Engineer: The target is an SCP2 domain-containing protein from Acidimicrobiaceae: MGKWLSQEWIDDTKALGGDMPVRPGLGAKINYLVTDGPEGDAQYFWVVEDGRLSDAGLGELEGAELQMTMTYEDARSIQTGSLDANTAFMQGKLKVTGSDMSKLLQLLPITSSPEYRTLETKLAELTEF

The starting binder is an antibody Fv: VH: EVQLVQSGAEVKKPGASVKVSCKASGYTSKVYFIYWVRQAPGQGLEWIGEITSYNGETNFNEKFKSRATLTVDTSTSTAYLELSSLRSEDTAVYYCARLRDKFYWGQGTLVTVSS VL: DIQMTQSPSSLSASVGDRVTITCKASQNIFDFLAWFQQKPGKAPKGLIYSADKLESGVPSRFSGSGSGTDFTLTISSLQPEDFATYYCQQALLSPYTFGQGTKVEIK

Computed backbone of the complex, before any changes:
């Protein structure tokens, strides 16, 4: 079991995200900021290429097109499945900014898929919150 | 409950700048967006832009991007909109808003641009 | 930019009437739509988010429906305090544009 926001959690994310279906042309480089956690603020990044997670890591990715910003508690609720990400976005709990906001349109088909929901469930099962 | 209180009405000449403040009080999270919206007399609502309180990142309606500056002073919980190179069509009520579960709106600031 | 077109621009109605206002997006916005109410001289007030979800404290006579490009706000039995201007707003992509508004007036 990997602690949430740790390198082990990143490694699990990469393994599961690499098995997503190919979706040609859909992707984005995404920085995540999680604030107000028990160990302070945390940052990680995803690189999504052709519908699959091609890279992920702790810290900030230079050249990311999108930034996702959440409090620790809101992010934990999303990661555990108790808060839907689209609802969080509409409630102002998931803030999206970036140099190319149109990339959000490329992520929606991926994050709305049953394969992504399976990924979320499996990752949560591997994660110590 | 969150309350947003804006600075008072302004009268400006064409070419000048205006800076509207928006002070938040009540319970607030560390991370929120402040939205800026304006409404010309008898007209609808027009979204200007937003700023993230945590790191000052912004998104703008392209119409305003070259003339608008958004800032946040987190120590005073105050957001600012500065609009430069004012024209008569910039006459409007300017609102700040914050979204967390629901929208919280400031009372509005009338900016009048006339010679 | 995503254009939001409301219909009608204005309407006259009596207390107790069922009122329907429509909002059309220039592209698919899924359910990323909000409805606002504004009374003269006042700031807007949120009514509905995610196309069909009521904000807390909003009376149940207000309802929203739709997805994709076509959305509807319904007031099932108009009350005196409901005479106002109503706006939709898309919340998918910045700039988060508003419809032009629908003024609901007393007949």
């Amino acid at each position: 079991m990997g602690k949430w926001l740790s390198q082990e959690w990143i490694d699990d994310t990469k393994a599961l995200g690499g098995d997503m279906p190919v979706r040609p042309g859909l992707g984005a480089k995404i920085n995540y900021l999680v604030t107000d956690g028990p160990e302070g603020d945390a940052q990680y990044f995803w690189v999504v290429e052709d519908g699959r997670l091609s890279d992920a890591g702790l810290g900030e990715l230079e050249g990311a097109e999108l930034q996702m910003t959440m409090t620790y508690e809101d992010a934990r609720s999303i990661q555990t499945g108790s808060l839907d990400a689209n609802t969080a976005f509409m409630q102002g709990k998931l803030k999206v900014t970036g140099s190319d906001m149109s990339k959000l349109l490329q992520l929606l088909p991926i994050t709305s898929s049953p394969e992504y929901r399976t990924l979320e469930t499996k990752l949560a099962e591997l994660t110590e919150f | 409950e969150v309350q947003l209180v804006q600075s008072g009405a302004e009268v400006k000449k064409p070419g000048a700048s205006v800076k509207v403040s928006c002070k938040a009080s009540g319970y607030t999270s560390k991370v929120y967006f402040i939205y800026w919206v304006r409404q010309a007399p008898g007209q609808g609502l027009e979204w200007i832009g937003e700023i993230t309180s945590y790191n000052g990142e912004t998104n703008f309606n392209e119409k305003f991007k070259s003339r608008a500056t958004l800032t946040v002073d987190t120590s005073t919980s105050t957001a600012y909109l500065e609009l430069s190179s004012l024209r008569s069509e910039d006459t409007a009520v300017y609102y700040c808003a914050r979204l967390r579960d629901k929208f919280y709106w400031g009372q509005g600031t009338l900016v009048t641009v006339s010679s | 930019d995503i254009q939001m077109t409301q219909s009608p621009s204005s309407l006259s109605a009596s207390v107790g009437d069922r009122v329907t206002i429509t909002c059309k997006a220039s592209q698919n916005i899924f359910d990323f739509l909000a409805w606002f109410q504004q009374k003269p001289g006042k700031a807007p007030k949120g009514l509905i988010y995610s196309a069909d979800k009521l904000e807390s404290g909003v009376p149940s006579r207000f309802s929203g429906s739709g997805s994709g490009t076509d959305f509807t706000l319904t007031i099932s039995s108009l009350q005196p305090e409901d005479f106002a201007t109503y706006y939709c707003q898309q919340a998918l992509l910045s700039p988060y544009t508003f419809g032009q508004g629908t003024k609901v007036e007393i007949k």

Where does it sit?

Analyst: It spans a strand surface bearing Thr69, Lys95 and Thr97, a loop at Gly92 and Lys93, and helices bearing Met90, Leu105 and Leu108. Those are target residues, which take no prefix. Antibody residues take H: for heavy or L: for light, numbered sequentially along each chain. However plausible they look, all structures and binding effects here are computed, not measured.

Engineer: Each candidate is compared with the baseline, the leading design at that point. What is the verdict on lysine in place of H:Glu57?

Analyst: Neutral, by prediction, so the baseline stays. In CDR-H2, the glutamate hydrogen-bonds to Thr97. Lysine simply rests against that threonine, while H:Asn59 gains a hydrogen bond to the Val96 backbone. That may compensate, and the charge here seems to matter little.

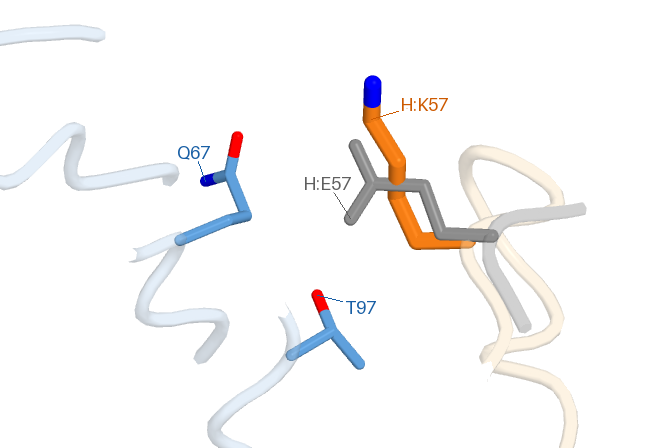
Lysine in place of H:Glu57 near Gln67 and Thr97, with the old side chain gray, the new one orange and target residues blue. Only one of the repeated predictions is pictured each time, with dashes for its possible hydrogen bonds; the text follows the consensus of the predictions, so the two can differ.

Engineer: Take leucine in place of H:Val31, glutamine in place of H:Arg100 and glutamate in place of L:Ala91. True or false: this candidate binds less tightly than the baseline.

Analyst: True, it is predicted to bind far less tightly, and is dropped. In CDR-H1, leucine trades valine's contacts with Thr35 and Thr69 for Thr69, Met70 and Thr71. In CDR-H3, arginine's salt bridge to Asp74 and contact with Lys93 vanish, and glutamine only grazes Gln91. In CDR-L3, glutamate puts a charge against the nonpolar Met90. Either of those last two could be costly.

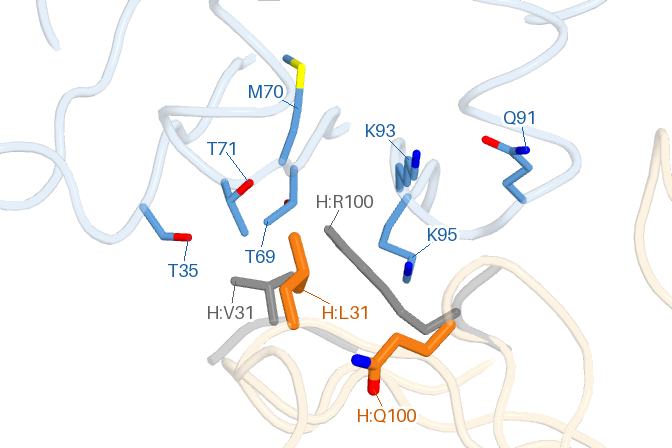
Leucine in place of H:Val31 and glutamine in place of H:Arg100, with Thr35, Thr69, Met70, Thr71, Gln91 and Lys93.

Engineer: Does leucine in place of H:Val31, with serine in place of H:Phe33 and valine in place of L:Ser94, compromise binding?

Analyst: No, it's a predicted improvement, and all three enter the baseline. Leucine again leaves Thr35 and now covers Thr69, Met70, Thr71 and Lys95. Where phenylalanine leaned on Lys95, serine hydrogen-bonds to it. Neither residue at L:94 has a steady target contact. A small polar partner may suit Lys95 and leave room for leucine, though no single change can claim the gain.

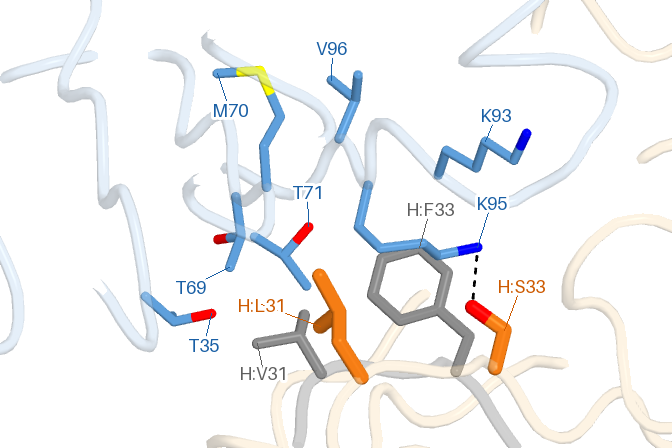
Leucine in place of H:Val31 and serine in place of H:Phe33, with Thr35, Thr69, Met70, Thr71 and Lys95.

Engineer: Good or bad for binding: tyrosine in place of H:Leu31, glycine in place of H:Ser33 and tryptophan in place of L:Phe32?

Analyst: Very bad, the predictions say, so none is kept. Tyrosine shifts toward Thr35 and Asp36, retaining only Thr71 of leucine's partners. Glycine has no hydroxyl to offer Lys95. In CDR-L1, tryptophan keeps phenylalanine's contacts with Asn86, Phe89 and Leu108 but loses Met90. H:Asn59 and L:Val94 reach Met101, apparently too little to offset the losses.

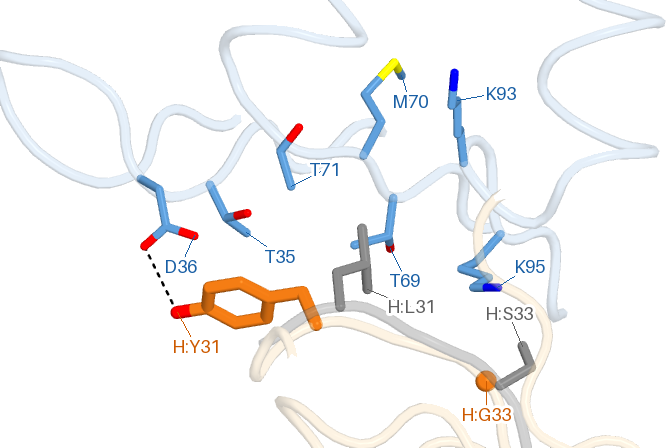
Tyrosine in place of H:Leu31 and glycine in place of H:Ser33, with Thr35, Asp36, Thr69, Thr71 and Lys95.

Engineer: Verdict on lysine in place of H:Arg100?

Analyst: Detrimental in the model, so arginine stays. Lysine preserves the salt bridge to Asp74 but loses the contact with Lys93. Arginine's longer reach and flat guanidinium group may help it serve both, so positive charge alone seems not to reproduce it in this baseline.

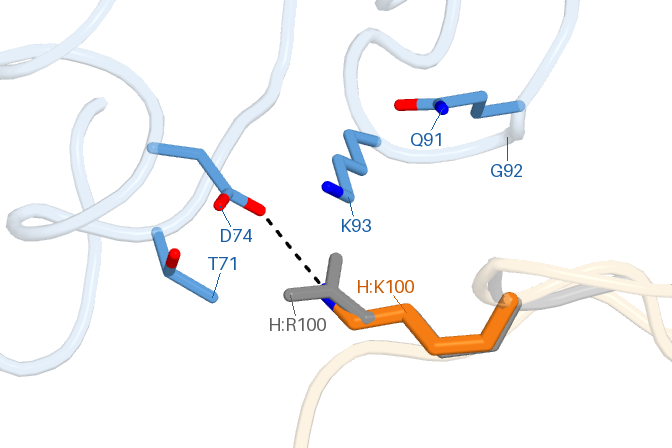
Lysine in place of H:Arg100, with Asp74, Gln91 and Lys93.

Engineer: Now tyrosine in place of L:Phe30, methionine in place of L:Ala91 and valine in place of L:Leu92. True or false: binding is weaker than the baseline's.

Analyst: False; it is predicted to be tighter, and this becomes the baseline. Each position keeps its partner: tyrosine meets Leu108, methionine Met90 and valine Leu105. Nearby, L:Leu93 gains Ser102, while L:Val94 and H:Asn59 gain Met101. Together the changes may settle the light chain more snugly against these largely nonpolar helix surfaces.

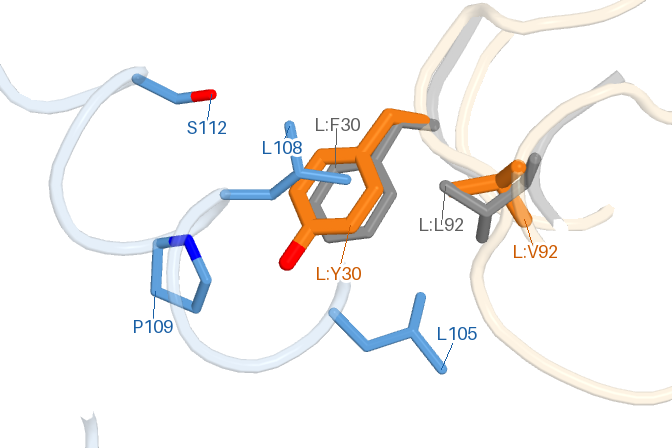
Valine in place of L:Leu92 and tyrosine in place of L:Phe30, with Leu105, Leu108, Pro109 and Ser112.

Engineer: On this baseline, does lysine in place of H:Arg100 compromise binding?

Analyst: No, it roughly matches it in the prediction, and arginine is retained. Lysine now loses both Asp74 and Lys93 and merely brushes Gln91. The contacts don't explain why losing more costs less this time. Arginine's advantage may depend on the rest of the design, and that salt bridge doesn't look indispensable.

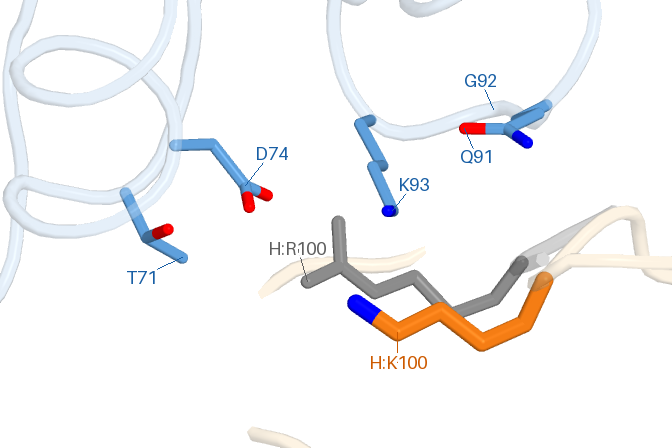
Lysine in place of H:Arg100, with Thr71, Asp74, Gln91 and Lys93.

Engineer: Good or bad: serine in place of H:Arg100, tyrosine in place of L:Phe32 and isoleucine in place of L:Leu93?

Analyst: Bad, by a large predicted margin, so the baseline holds. Tyrosine keeps phenylalanine's contacts and adds a hydrogen bond to Asn86. Isoleucine keeps Ser102 but exchanges Leu105 for Met101. Serine gives up Asp74 and Lys93 and forms a backbone hydrogen bond with Gln91.

The neighbors shift too. H:Asp101 loses its own backbone bond to Gln91 and its salt bridge to Lys93, and L:Tyr49 no longer presses against Gln91, though H:Leu99 gains Met90. This wider disturbance around CDR-H3 is a plausible cause.

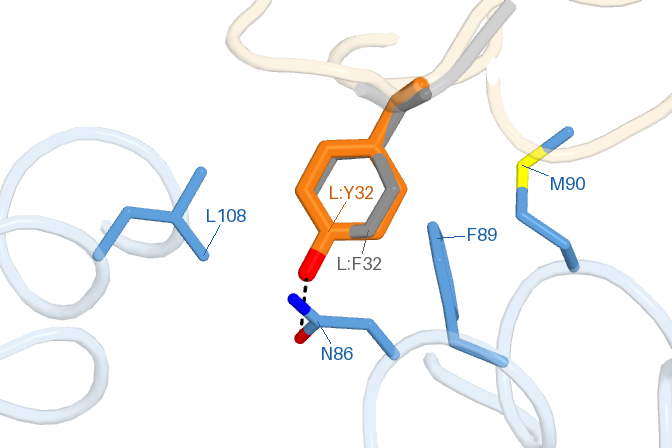
Tyrosine in place of L:Phe32, with Asn86, Phe89, Met90 and Leu108.

Engineer: Verdict on valine in place of H:Tyr54, arginine in place of L:Tyr30 and arginine in place of L:Ser50?

Analyst: Strongly detrimental by prediction, and not adopted. The candidate has no reliable modelled placement, so only the old contacts can be described. H:Tyr54 lies against Leu33 and Thr35 and hydrogen-bonds to Asp41, a bond valine's side chain cannot make. L:Tyr30 covers Leu108, and L:Ser50 sits lightly beside Asn86, Thr87 and Met90. Losing two rings and adding bulky charges near nonpolar surfaces could each hurt.

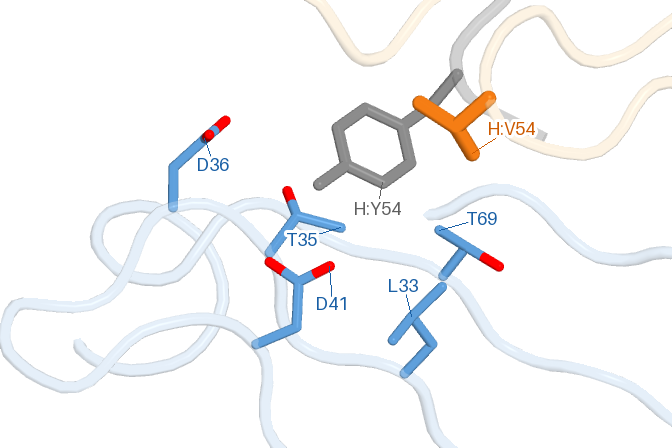
Valine in place of H:Tyr54, laid onto the earlier design's pose, with Leu33, Thr35, Asp36 and Asp41.

Engineer: True or false: with valine in place of H:Thr52, the antibody binds less tightly than the baseline.

Analyst: False; it binds more tightly in the model, and valine joins the baseline. Both residues sit against Lys95 from CDR-H2. They are similar in shape, but valine has a methyl where threonine has a hydroxyl. Lysine's stem is hydrocarbon, so a wholly nonpolar neighbor probably suits it better. Here the gain belongs to one change.

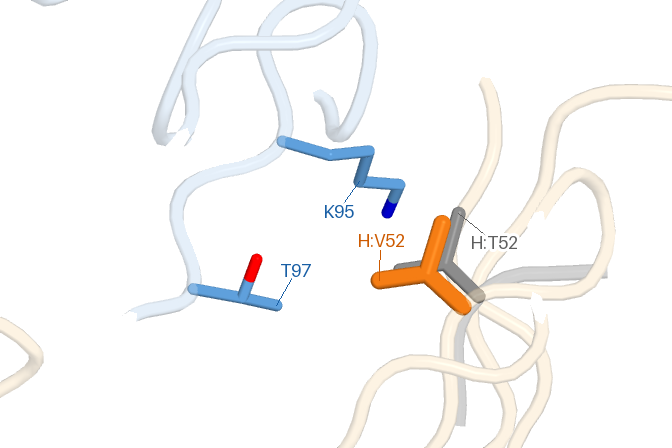
Valine in place of H:Thr52, with Lys95 and Thr97.

Engineer: Do phenylalanine in place of H:Ser33, phenylalanine in place of L:Met91 and serine in place of L:Val94 compromise binding?

Analyst: Yes, severely, according to the prediction, so they are discarded. The ring at H:33 still touches Lys95 but cannot make serine's hydrogen bond, and H:Leu31 loses Thr69, Met70 and Thr71. The ring at L:91 still meets Met90, while serine lets go of Met101. Crowding in CDR-H1 is one possible reading, but the changes aren't separated.

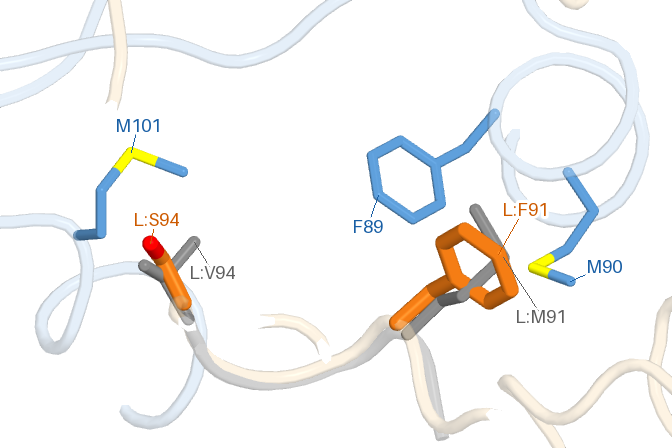
Phenylalanine in place of L:Met91 and serine in place of L:Val94, with Phe89, Met90 and Met101.

Engineer: Good or bad: phenylalanine in place of H:Leu99, tyrosine in place of H:Asp101 and serine in place of L:Val92?

Analyst: Predicted to be very bad, with no trustworthy docked arrangement, so the baseline stands. There, H:Leu99 nestles against Gln91 and Gly92, and its backbone hydrogen-bonds to Lys95. H:Asp101 has its backbone bond to Gln91 and salt bridge to Lys93, and L:Val92 touches Leu105. Two rings may not fit against the target's loop, tyrosine removes the negative charge, and serine offers Leu105 little nonpolar surface.

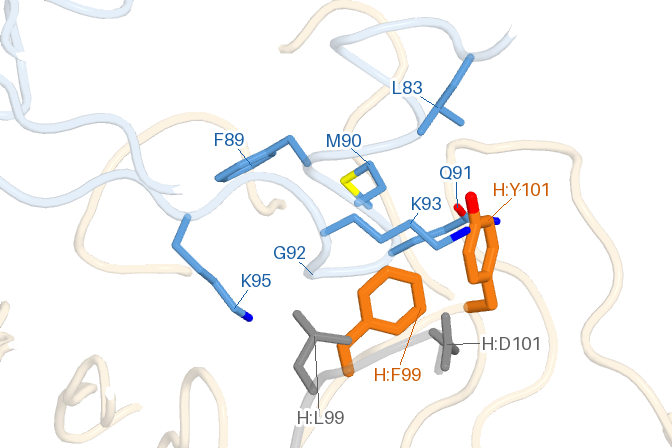
Tyrosine in place of H:Asp101 and phenylalanine in place of H:Leu99, laid onto the earlier design's pose, with Met90, Gln91, Gly92, Lys93 and Lys95.

Engineer: Verdict on threonine in place of H:Asn55?

Analyst: Neutral in the model, so asparagine remains. It only skims Thr69, and threonine skims both Thr69 and Leu33, while H:Tyr54 adds contact with Asp41. This CDR-H2 position seems too peripheral for such a modest swap to matter.

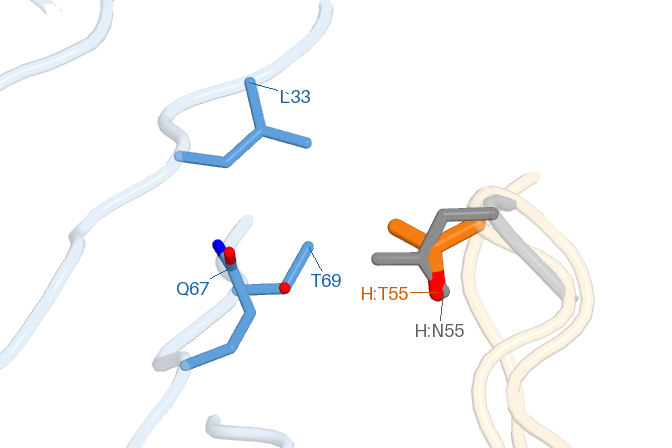
Threonine in place of H:Asn55, with Leu33, Gln67 and Thr69.

Engineer: Consider isoleucine in place of L:Phe32, valine in place of L:Ala34 and isoleucine in place of L:Ser50. True or false: binding is weaker than the baseline's.

Analyst: True, it is predicted to be weaker, and nothing carries forward. Valine firms up alanine's faint contact with Met90, and isoleucine at L:50 presses on Asn86 and Met90 where serine hardly reached. But isoleucine at L:32 loses Leu108, and over on the heavy chain H:Leu31 loses Thr69, Met70 and Thr71. Extra bulk around Met90 may tilt the whole Fv.

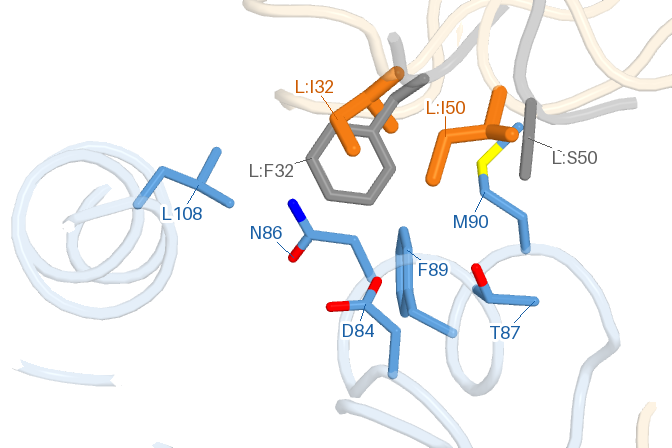
Isoleucine in place of both L:Phe32 and L:Ser50, with Asn86, Thr87, Phe89, Met90 and Leu108.

Engineer: Do tyrosine in place of H:Leu31, lysine in place of H:Glu57 and glycine in place of L:Asp31 compromise binding?

Analyst: Yes, the predictions say they do, so they are left out. Tyrosine this time keeps all of leucine's partners and adds a hydrogen bond to the Thr69 backbone. Lysine touches Thr97 without glutamate's hydrogen bond, a change that was neutral alone on the starting design. Glycine drops a slight contact with Asn86, and L:Lys53 loses Thr87. The contacts don't clearly identify a cause.

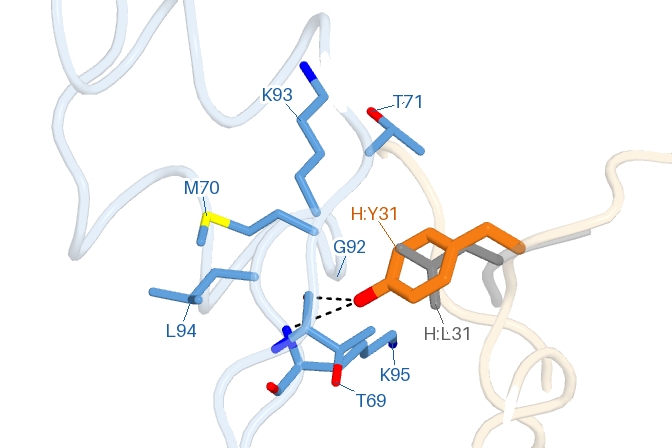
Tyrosine in place of H:Leu31, with Thr69, Met70, Thr71 and Lys95.

Engineer: Which design comes out best overall?

Analyst: The current baseline, predicted to bind far better than the start, with a confidently modelled interface. Its new residues are H:Leu31, H:Ser33, H:Val52, L:Tyr30, L:Met91, L:Val92 and L:Val94. Its sequence is: VH: EVQLVQSGAEVKKPGASVKVSCKASGYTSKLYSIYWVRQAPGQGLEWIGEIVSYNGETNFNEKFKSRATLTVDTSTSTAYLELSSLRSEDTAVYYCARLRDKFYWGQGTLVTVSS VL: DIQMTQSPSSLSASVGDRVTITCKASQNIYDFLAWFQQKPGKAPKGLIYSADKLESGVPSRFSGSGSGTDFTLTISSLQPEDFATYYCQQMVLVPYTFGQGTKVEIK

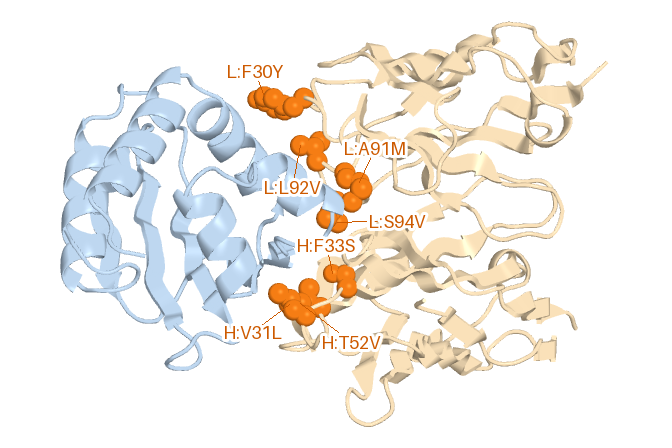
The whole final complex, with the target pale blue, the binder pale orange and side chains that differ from the start as orange spheres.

Engineer: So what does this target want from a binder?

Analyst: Around Lys95, the predictions favor a nonpolar valine at H:52, a small hydrogen-bonding serine at H:33, and leucine at H:31 reaching across to Thr69, Met70 and Thr71. Against the helices, they favor rings at L:30 and L:32 for Leu108, with phenylalanine at L:32 also covering Phe89 and Met90. Aliphatic or methionine side chains from L:91 to L:94 suit Met90, Met101 and Leu105. They also favor keeping H:Tyr54 for Asp41, and H:Leu99 and H:Asp101 against Gln91 through Lys93. Arginine is the safer choice at H:100, though lysine can match it, and H:55 and H:57 tolerate the single swaps tried.

The predictions disfavor candidates with large rings at H:31, H:33 or in CDR-H3, uncharged residues at H:100, extra bulk at L:50, or new charges beside Met90 and Leu108. Those warnings come from combined changes, so they are less certain than the preference for valine at H:52.